User: How can a minibinder grip a site that combines an exposed strand edge, a hydrophobic patch and a charged rim? The target is an N-acetyltransferase domain-containing protein from Bacteroidota.

Target: MEYTIRKCEVSDLPKLVILCQKHAEYEKADYSPEGKEEGLKKVLFGEHPKLNCFVVVTDNDIVGYVSYTFDFSTWSAGDFLYMDCLYLEENARNFGIGAVLINKLKEIAKEKNCVNMQWRTPQFNERAIKFYNRIGAKGKDKICFFLDL

Starting binder: MTIIITDDITIYLFEGEDGDEYLRVVDADGKAYETNLEDYDDDDEAVMDFFEKYGDPSALYFIEN

The predicted pose of the binder on its target:
Amino acid sequence: MEYTIRKCEVSDLPKLVILCQKHAEYEKADYSPEGKEEGLKKVLFGEHPKLNCFVVVTDNDIVGYVSYTFDFSTWSAGDFLYMDCLYLEENARNFGIGAVLINKLKEIAKEKNCVNMQWRTPQFNERAIKFYNRIGAKGKDKICFFLDL
Amino acid sequence: MTIIITDDITIYLFEGEDGDEYLRVVDADGKAYETNLEDYDDDDEAVMDFFEKYGDPSALYFIEN
Repeated sequence: MEYTIRKCEVSDLPKLVILCQKHAEYEKADYSPEGKEEGLKKVLFGEHPKLNCFVVVTDNDIVGYVSYTFDFSTWSAGDFLYMDCLYLEENARNFGIGAVLINKLKEIAKEKNCVNMQWRTPQFNERAIKFYNRIGAKGKDKICFFLDL
Repeated sequence: MTIIITDDITIYLFEGEDGDEYLRVVDADGKAYETNLEDYDDDDEAVMDFFEKYGDPSALYFIEN
């Protein structure tokens, strides 16, 4: 089986939304696909893009993605790469693809002189937490607050 | 056989004729490196270990074609 990792393109957006819905289901979260293609188009391909995305492709099908942003740490006085999403369909797991995606983001973070990479995962996602610990990431307990506007 | 293609490298995950699993990486310069995966629990661990060591590829077998 051959997998290609490449930058997300505007033509990928319908499939990317489907993958986001599958990712949310996997993490036991709500997801509404309405308006998301247009929202993603703006933040990925607009005048001042805020989101970056790679897709995993096999046989012209998209079977995974990783998305990231850059943010600032006041304490470090420096930038960090924030991995927003990492998702692979079940048939694309356990082949080293997750490690390749994370390594790609590590190299980007180094190129941009980031102080580190950061991401979050639900505590019940034991498979992901085990994987992240294996690759040398250190988990920290914090409470994520949401305030509706 | 699993093949993972990026802009910089191509990774081959395959079962050799000896029945062992192997990782082969070909870099952007066309240099190939190979390691036997018998000491790893899964392919993600092996690939990640390669990247930890890849800054000095002398820790891997260099393969001439």

Model: No binder here has been made or assayed; all structures and binding effects are predictions. The binder's first strand pairs with the backbone of target M1, Y3 and I5, while its helix lies across target G96, A99 and V100. Each round modifies the baseline, the best design so far.

User: What comes of L to V at position 13, D to T at 44 and V to Y at 47?

Model: Predicted affinity falls sharply, and no reliable pose emerges. In the baseline, binder L13 touches target F95, D44 hydrogen-bonds to the backbone of target G96 and A99, and V47 rests against that same pair. Tyrosine may be too bulky there, but the three effects cannot be separated. The starting design stays.

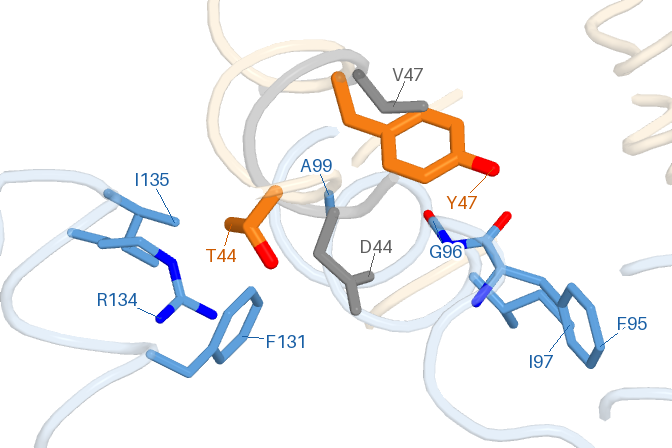
D to T at 44 and V to Y at 47 are overlaid on the earlier pose, old side chains gray and new orange, with target residues including G96 and A99 in blue. In every panel, a dashed line is a polar contact in that particular model; the text follows the consensus of the predictions, so the two can differ.

User: And I to K at position 5?

Model: This is predicted to bind better and becomes the baseline. Isoleucine on this strand lies against the acidic target E2. Lysine keeps that contact and the backbone pairing while adding a salt bridge to E2, which probably explains the gain.

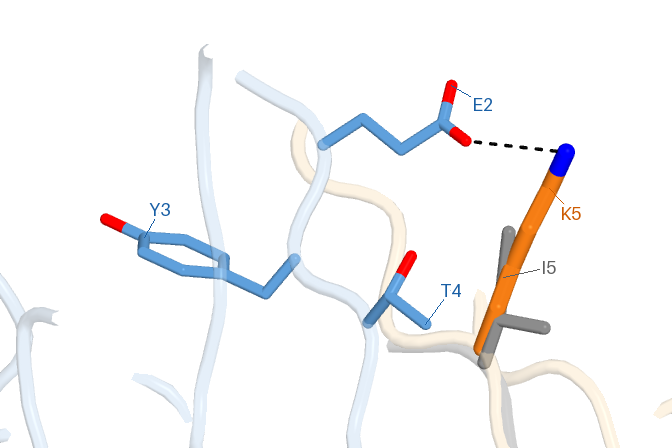
I to K at 5 appears beside target E2, Y3 and T4.

User: What about D to N at position 43 with M to N at 48?

Model: Predicted affinity rises, and both helix substitutions carry forward. Binder N43 still touches target F95 and adds a hydrogen bond to the backbone of target N94, plausibly because an amide can donate one where aspartate cannot. Binder N48 leaves target A99 but stays against I135. Either could be responsible.

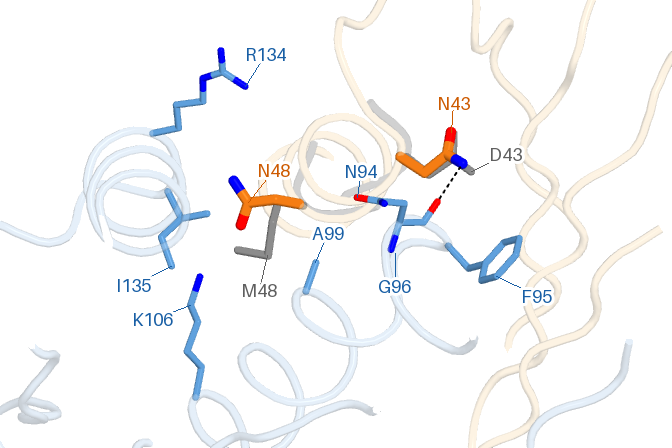
D to N at 43 and M to N at 48 are shown with target N94, F95, A99 and I135.

User: T to I at position 6 and L to F at 13?

Model: Predicted affinity is about level, so neither is kept. Binder I6 reaches beyond target I5 to V100 and K104, and F13 meets target F95 as leucine does. However, binder N43 loses its backbone hydrogen bond, so gains and losses may cancel.

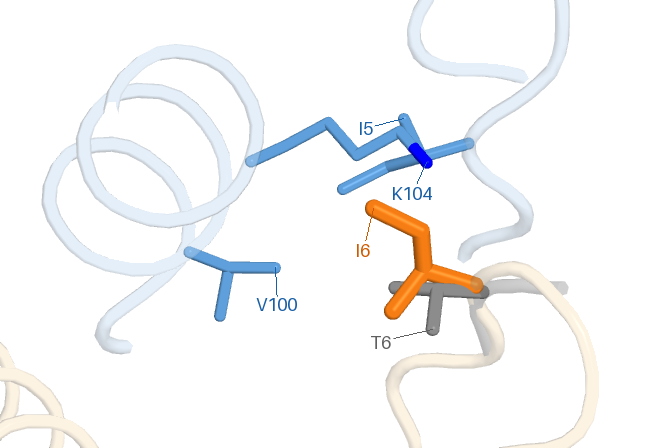
T to I at 6 is drawn with target I5, V100 and K104.

User: How about I to M at position 11, A to E at 28 and G to E at 55?

Model: The set is predicted to be harmless but no help, and the baseline stands. Binder M11 rests on target V100, which isoleucine only grazes, while E28 has no steady partner. Binder E55 gains a salt bridge to target K110, perhaps offset by the loss of one between binder D41 and target R134.

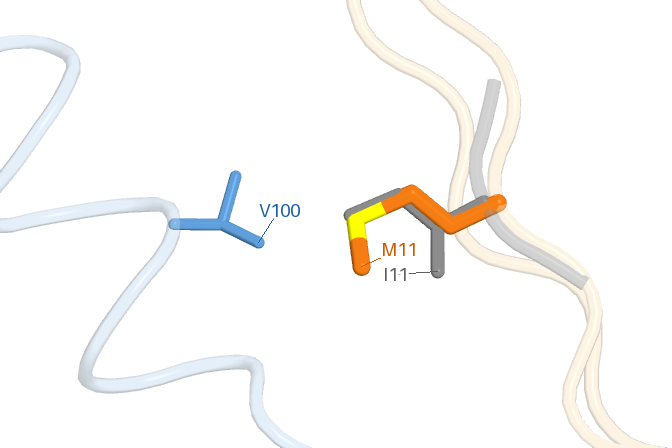
I to M at 11 appears with target V100.

User: What follows from I to G at position 3 and D to Y at 7?

Model: The pair is predicted to bind far worse, with no dependable placement, and is dropped. Binder I3 pairs with the backbone of target M1 and Y3, and flexible glycine may loosen that strand. Tyrosine removes the charge that binder D7 offers target K104. Either loss could matter.

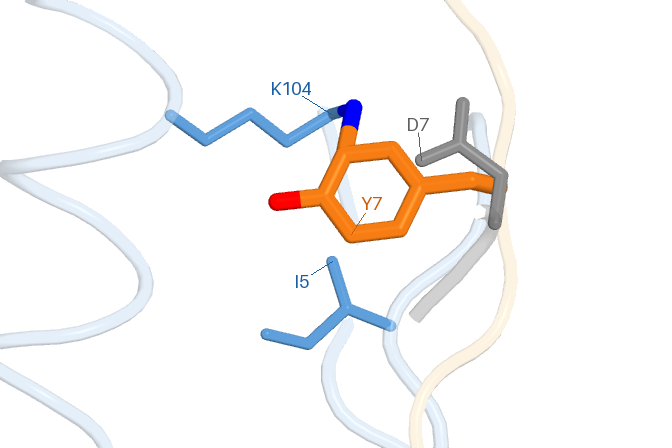
D to Y at 7 is shown with target I5 and K104.

User: And M to F at position 1?

Model: Predicted affinity falls, so methionine stays. Both residues make the same backbone hydrogen bond with target M1. The distant salt bridge from binder D41 to target R134 disappears, but the local contacts do not explain the result.

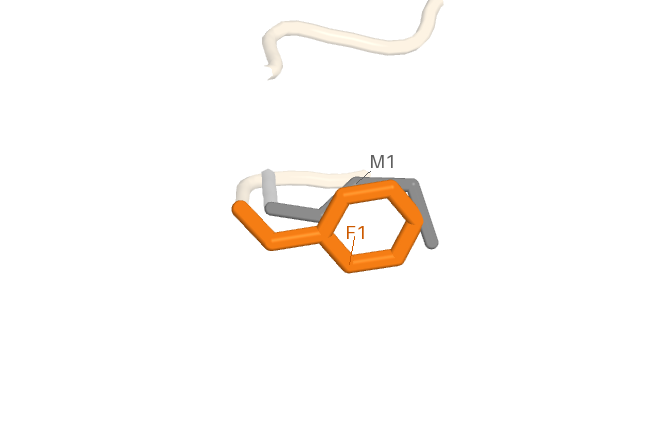
M to F at 1 has no target residue near enough to draw.

User: What about T to I at position 6, E to D at 21 and D to L at 39?

Model: Together they are predicted to be helpful, and all three enter the baseline. Binder I6 again spans target I5, V100 and K104, a largely nonpolar surface that should suit isoleucine. Binder V47 also reaches target V100, and N48 hydrogen-bonds to target N103. Neither D21 nor L39 steadily touches the target, yet I6 brings no net gain when paired with F13, so it cannot take sole credit.

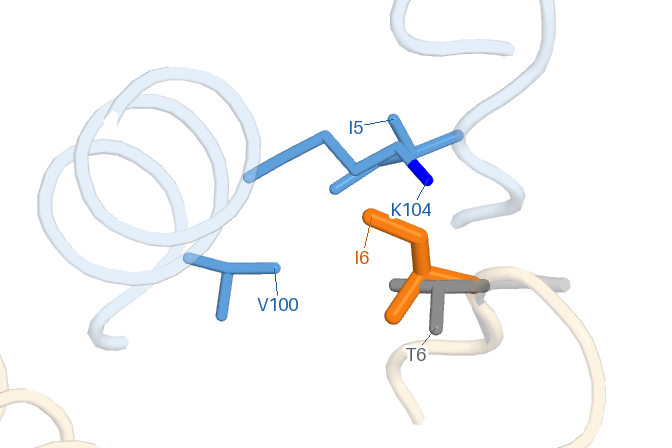
T to I at 6 sits among target I5, V100 and K104.

User: I to M at position 11, F to Y at 51 and G to E at 55?

Model: Predicted binding hardly changes, and none is adopted. Binder Y51 covers target V100 and N103 much as phenylalanine does. Binder M11 and E55 again reach target V100 and K110, respectively, but binder E52 loses its salt bridge to target K106, possibly an even trade.

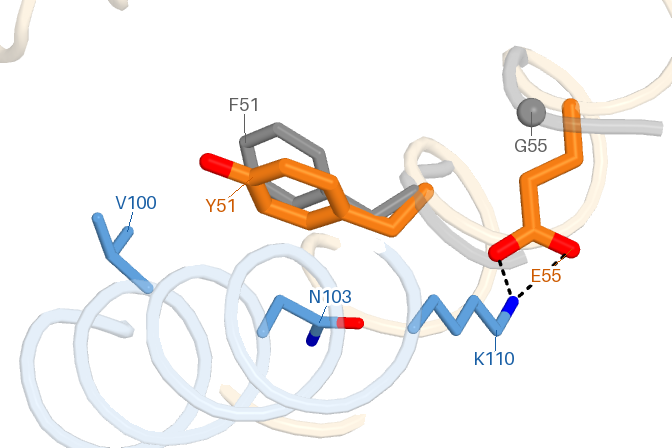
F to Y at 51 and G to E at 55 appear with target V100, N103 and K110.

User: How do F to W at position 50, F to Y at 51 and E to K at 52 fare?

Model: They are predicted to be very harmful and are discarded. Binder W50 has no lasting target contact, and Y51 keeps the ring's usual neighbors. The charge reversal is the likeliest cause, since it breaks the salt bridge to target K106. Binder T2 also loses touch with target Y3 and F95.

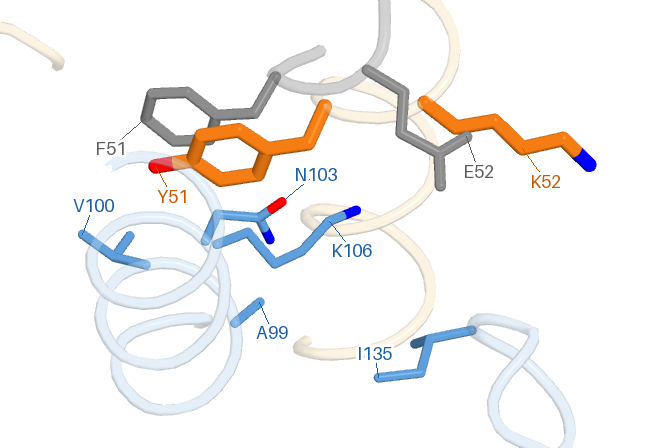
F to Y at 51 and E to K at 52 are drawn with target V100, N103 and K106.

User: And A to I at position 32?

Model: It is predicted to be neutral, so alanine remains. Neither side chain steadily engages the target from this spot on the binder's fourth strand.

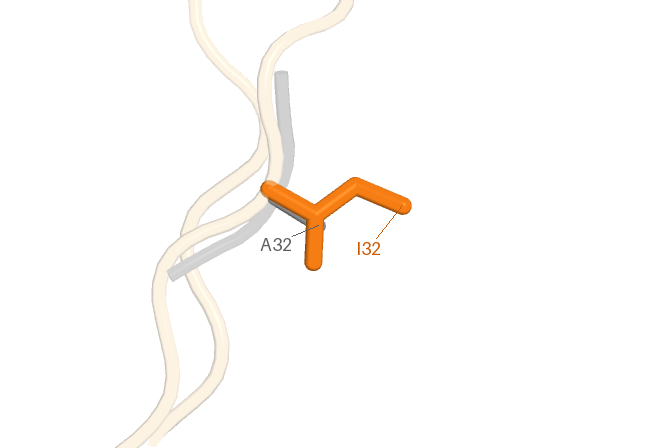
A to I at 32 is shown with no target residue in drawing range.

User: What of K to R at position 5 with D to K at 42?

Model: Predicted affinity falls steeply, leaving the baseline unchanged. Binder R5 preserves lysine's contacts, including the salt bridge to target E2. Binder K42, however, loses the loop aspartate's bridge to target R134, and the pose shifts. Repulsion from that arginine is a reasonable suspect, though this round does not isolate it.

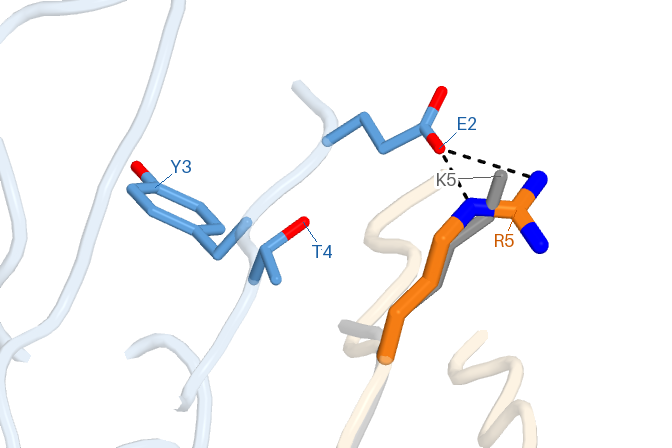
K to R at 5 appears beside target E2, Y3 and T4.

User: I to V at position 6, L to F at 13 and E to L at 64?

Model: This variant is predicted to bind worse and is set aside. The shorter binder V6 retains target I5 and V100 but misses K104. Binder F13 still meets target F95, and L64 has no steady contact. Binder N48 also loses its bond to target N103, and F51 leaves target V100, suggesting a looser fit along the helix.

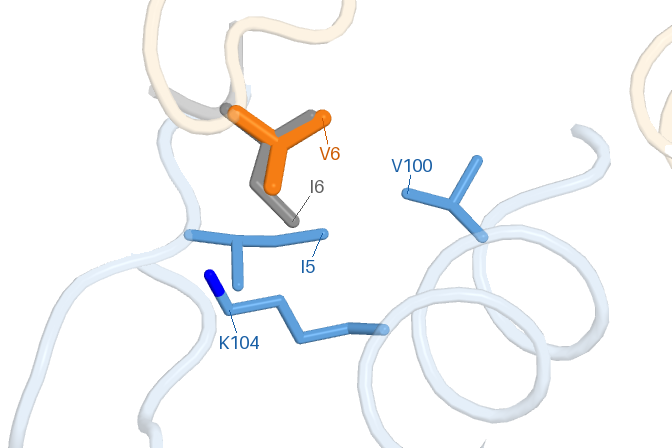
I to V at 6 is drawn with target I5, V100 and K104.

User: What happens with I to N at position 3 and D to M at 44?

Model: Predicted binding is far worse, with no trustworthy pose, so neither is kept. In the baseline, binder D44 hydrogen-bonds to the backbone of target G98 and A99, near the start of a helix. A carboxylate suits the exposed amide groups at such a spot, and methionine is a poor replacement. Asparagine also favors strands less than isoleucine, so both may contribute.

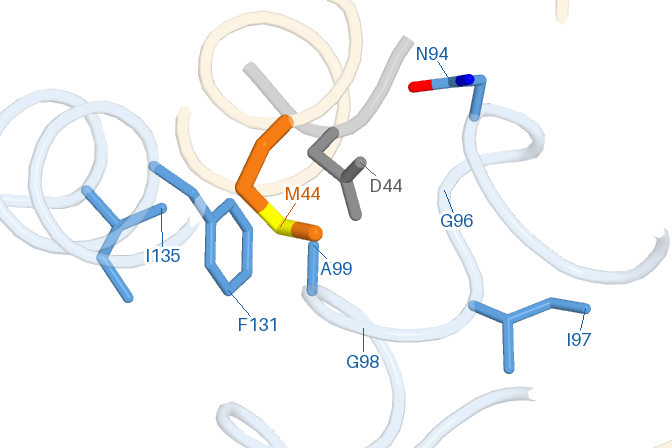
D to M at 44 is overlaid on the earlier pose near target G96, G98, A99 and F131.

User: And Y to K at position 54?

Model: Predicted affinity holds about steady, and tyrosine stays. Although this position is on the binder's contacting helix, neither residue has a consistent target partner.

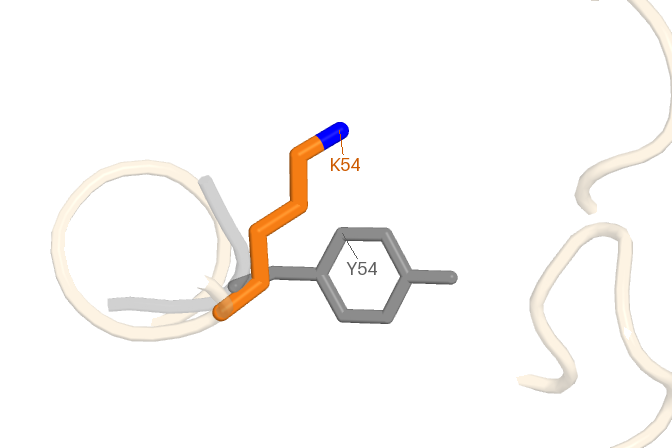
Y to K at 54 has no target residue close enough to show.

User: How about V to Q at position 47?

Model: This substitution alone is predicted to be very harmful, so valine is retained. Binder V47 fits against target G96, A99 and V100, whereas glutamine touches only G96. Binder D44 also loses some contact with target A99, and D41 parts from target R134. A longer, polar side chain apparently fits this close nonpolar surface badly.

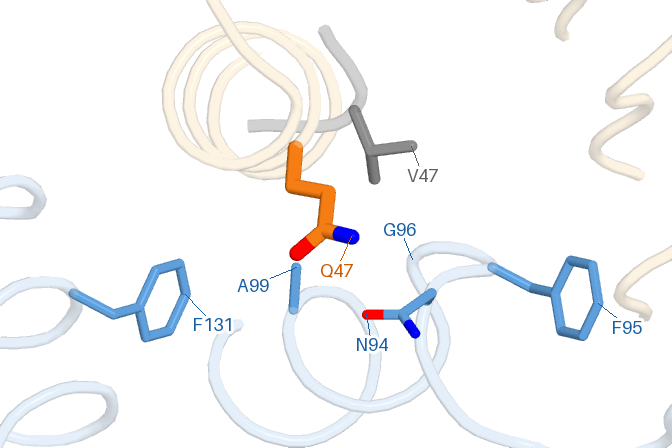
V to Q at 47 is shown near target F95, G96 and A99, with the old binder overlaid on the new pose.

User: D to V at position 7, D to L at 41 and F to V at 51?

Model: Predicted affinity falls greatly, no convincing complex forms, and the baseline stands. The binder gives up the aspartates that pair with target K104 and R134, along with the ring covering target V100 and N103. Each loss is a plausible cause.

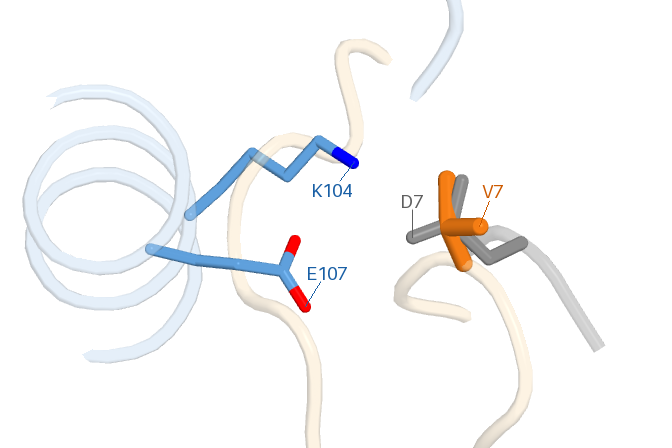
D to V at 7 is overlaid on the earlier pose beside target K104 and E107.

User: Which design comes out best overall?

Model: The one carrying K5, I6, D21, L39, N43 and N48, which is predicted to bind far better than the start, with a confidently modelled interface.

Final binder: MTIIKIDDITIYLFEGEDGDDYLRVVDADGKAYETNLELYDDNDEAVNDFFEKYGDPSALYFIEN

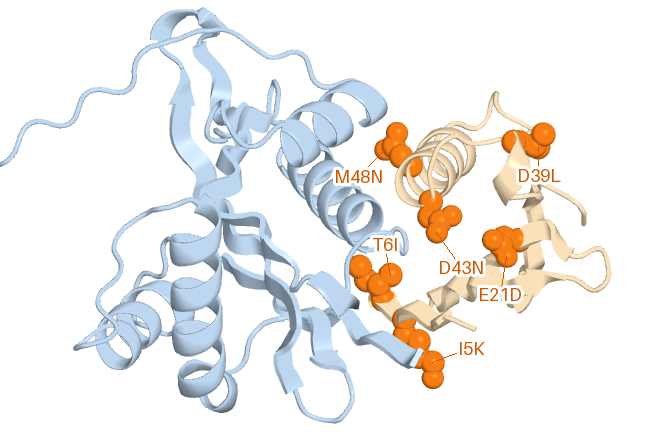
The final complex shows the target in pale blue and the binder in pale orange, with side chains changed from the start as orange spheres.

User: So what does this target want from a binder?

Model: The predictions favor a strand paired with target M1, Y3 and I5, carrying a strand-forming residue at binder position 3, lysine at 5 for target E2, and isoleucine at 6 for target I5 and V100. On the binder's helix, they favor an amide at 43 and aspartate at 44 to bond with the target backbone, a small hydrophobic residue at 47, asparagine at 48 and an aromatic ring at 51. Around the rim, they favor binder acids at 7 for target K104, at 41 and 42 for R134, and at 52 for K106.

The evidence is cleanest at positions 5 and 47, where single substitutions isolate the effect; the rest is inferred from combinations. The predictions argue against a long polar residue at 47, and more tentatively against weakening the paired strand, replacing D44 or turning the rim's acids positive.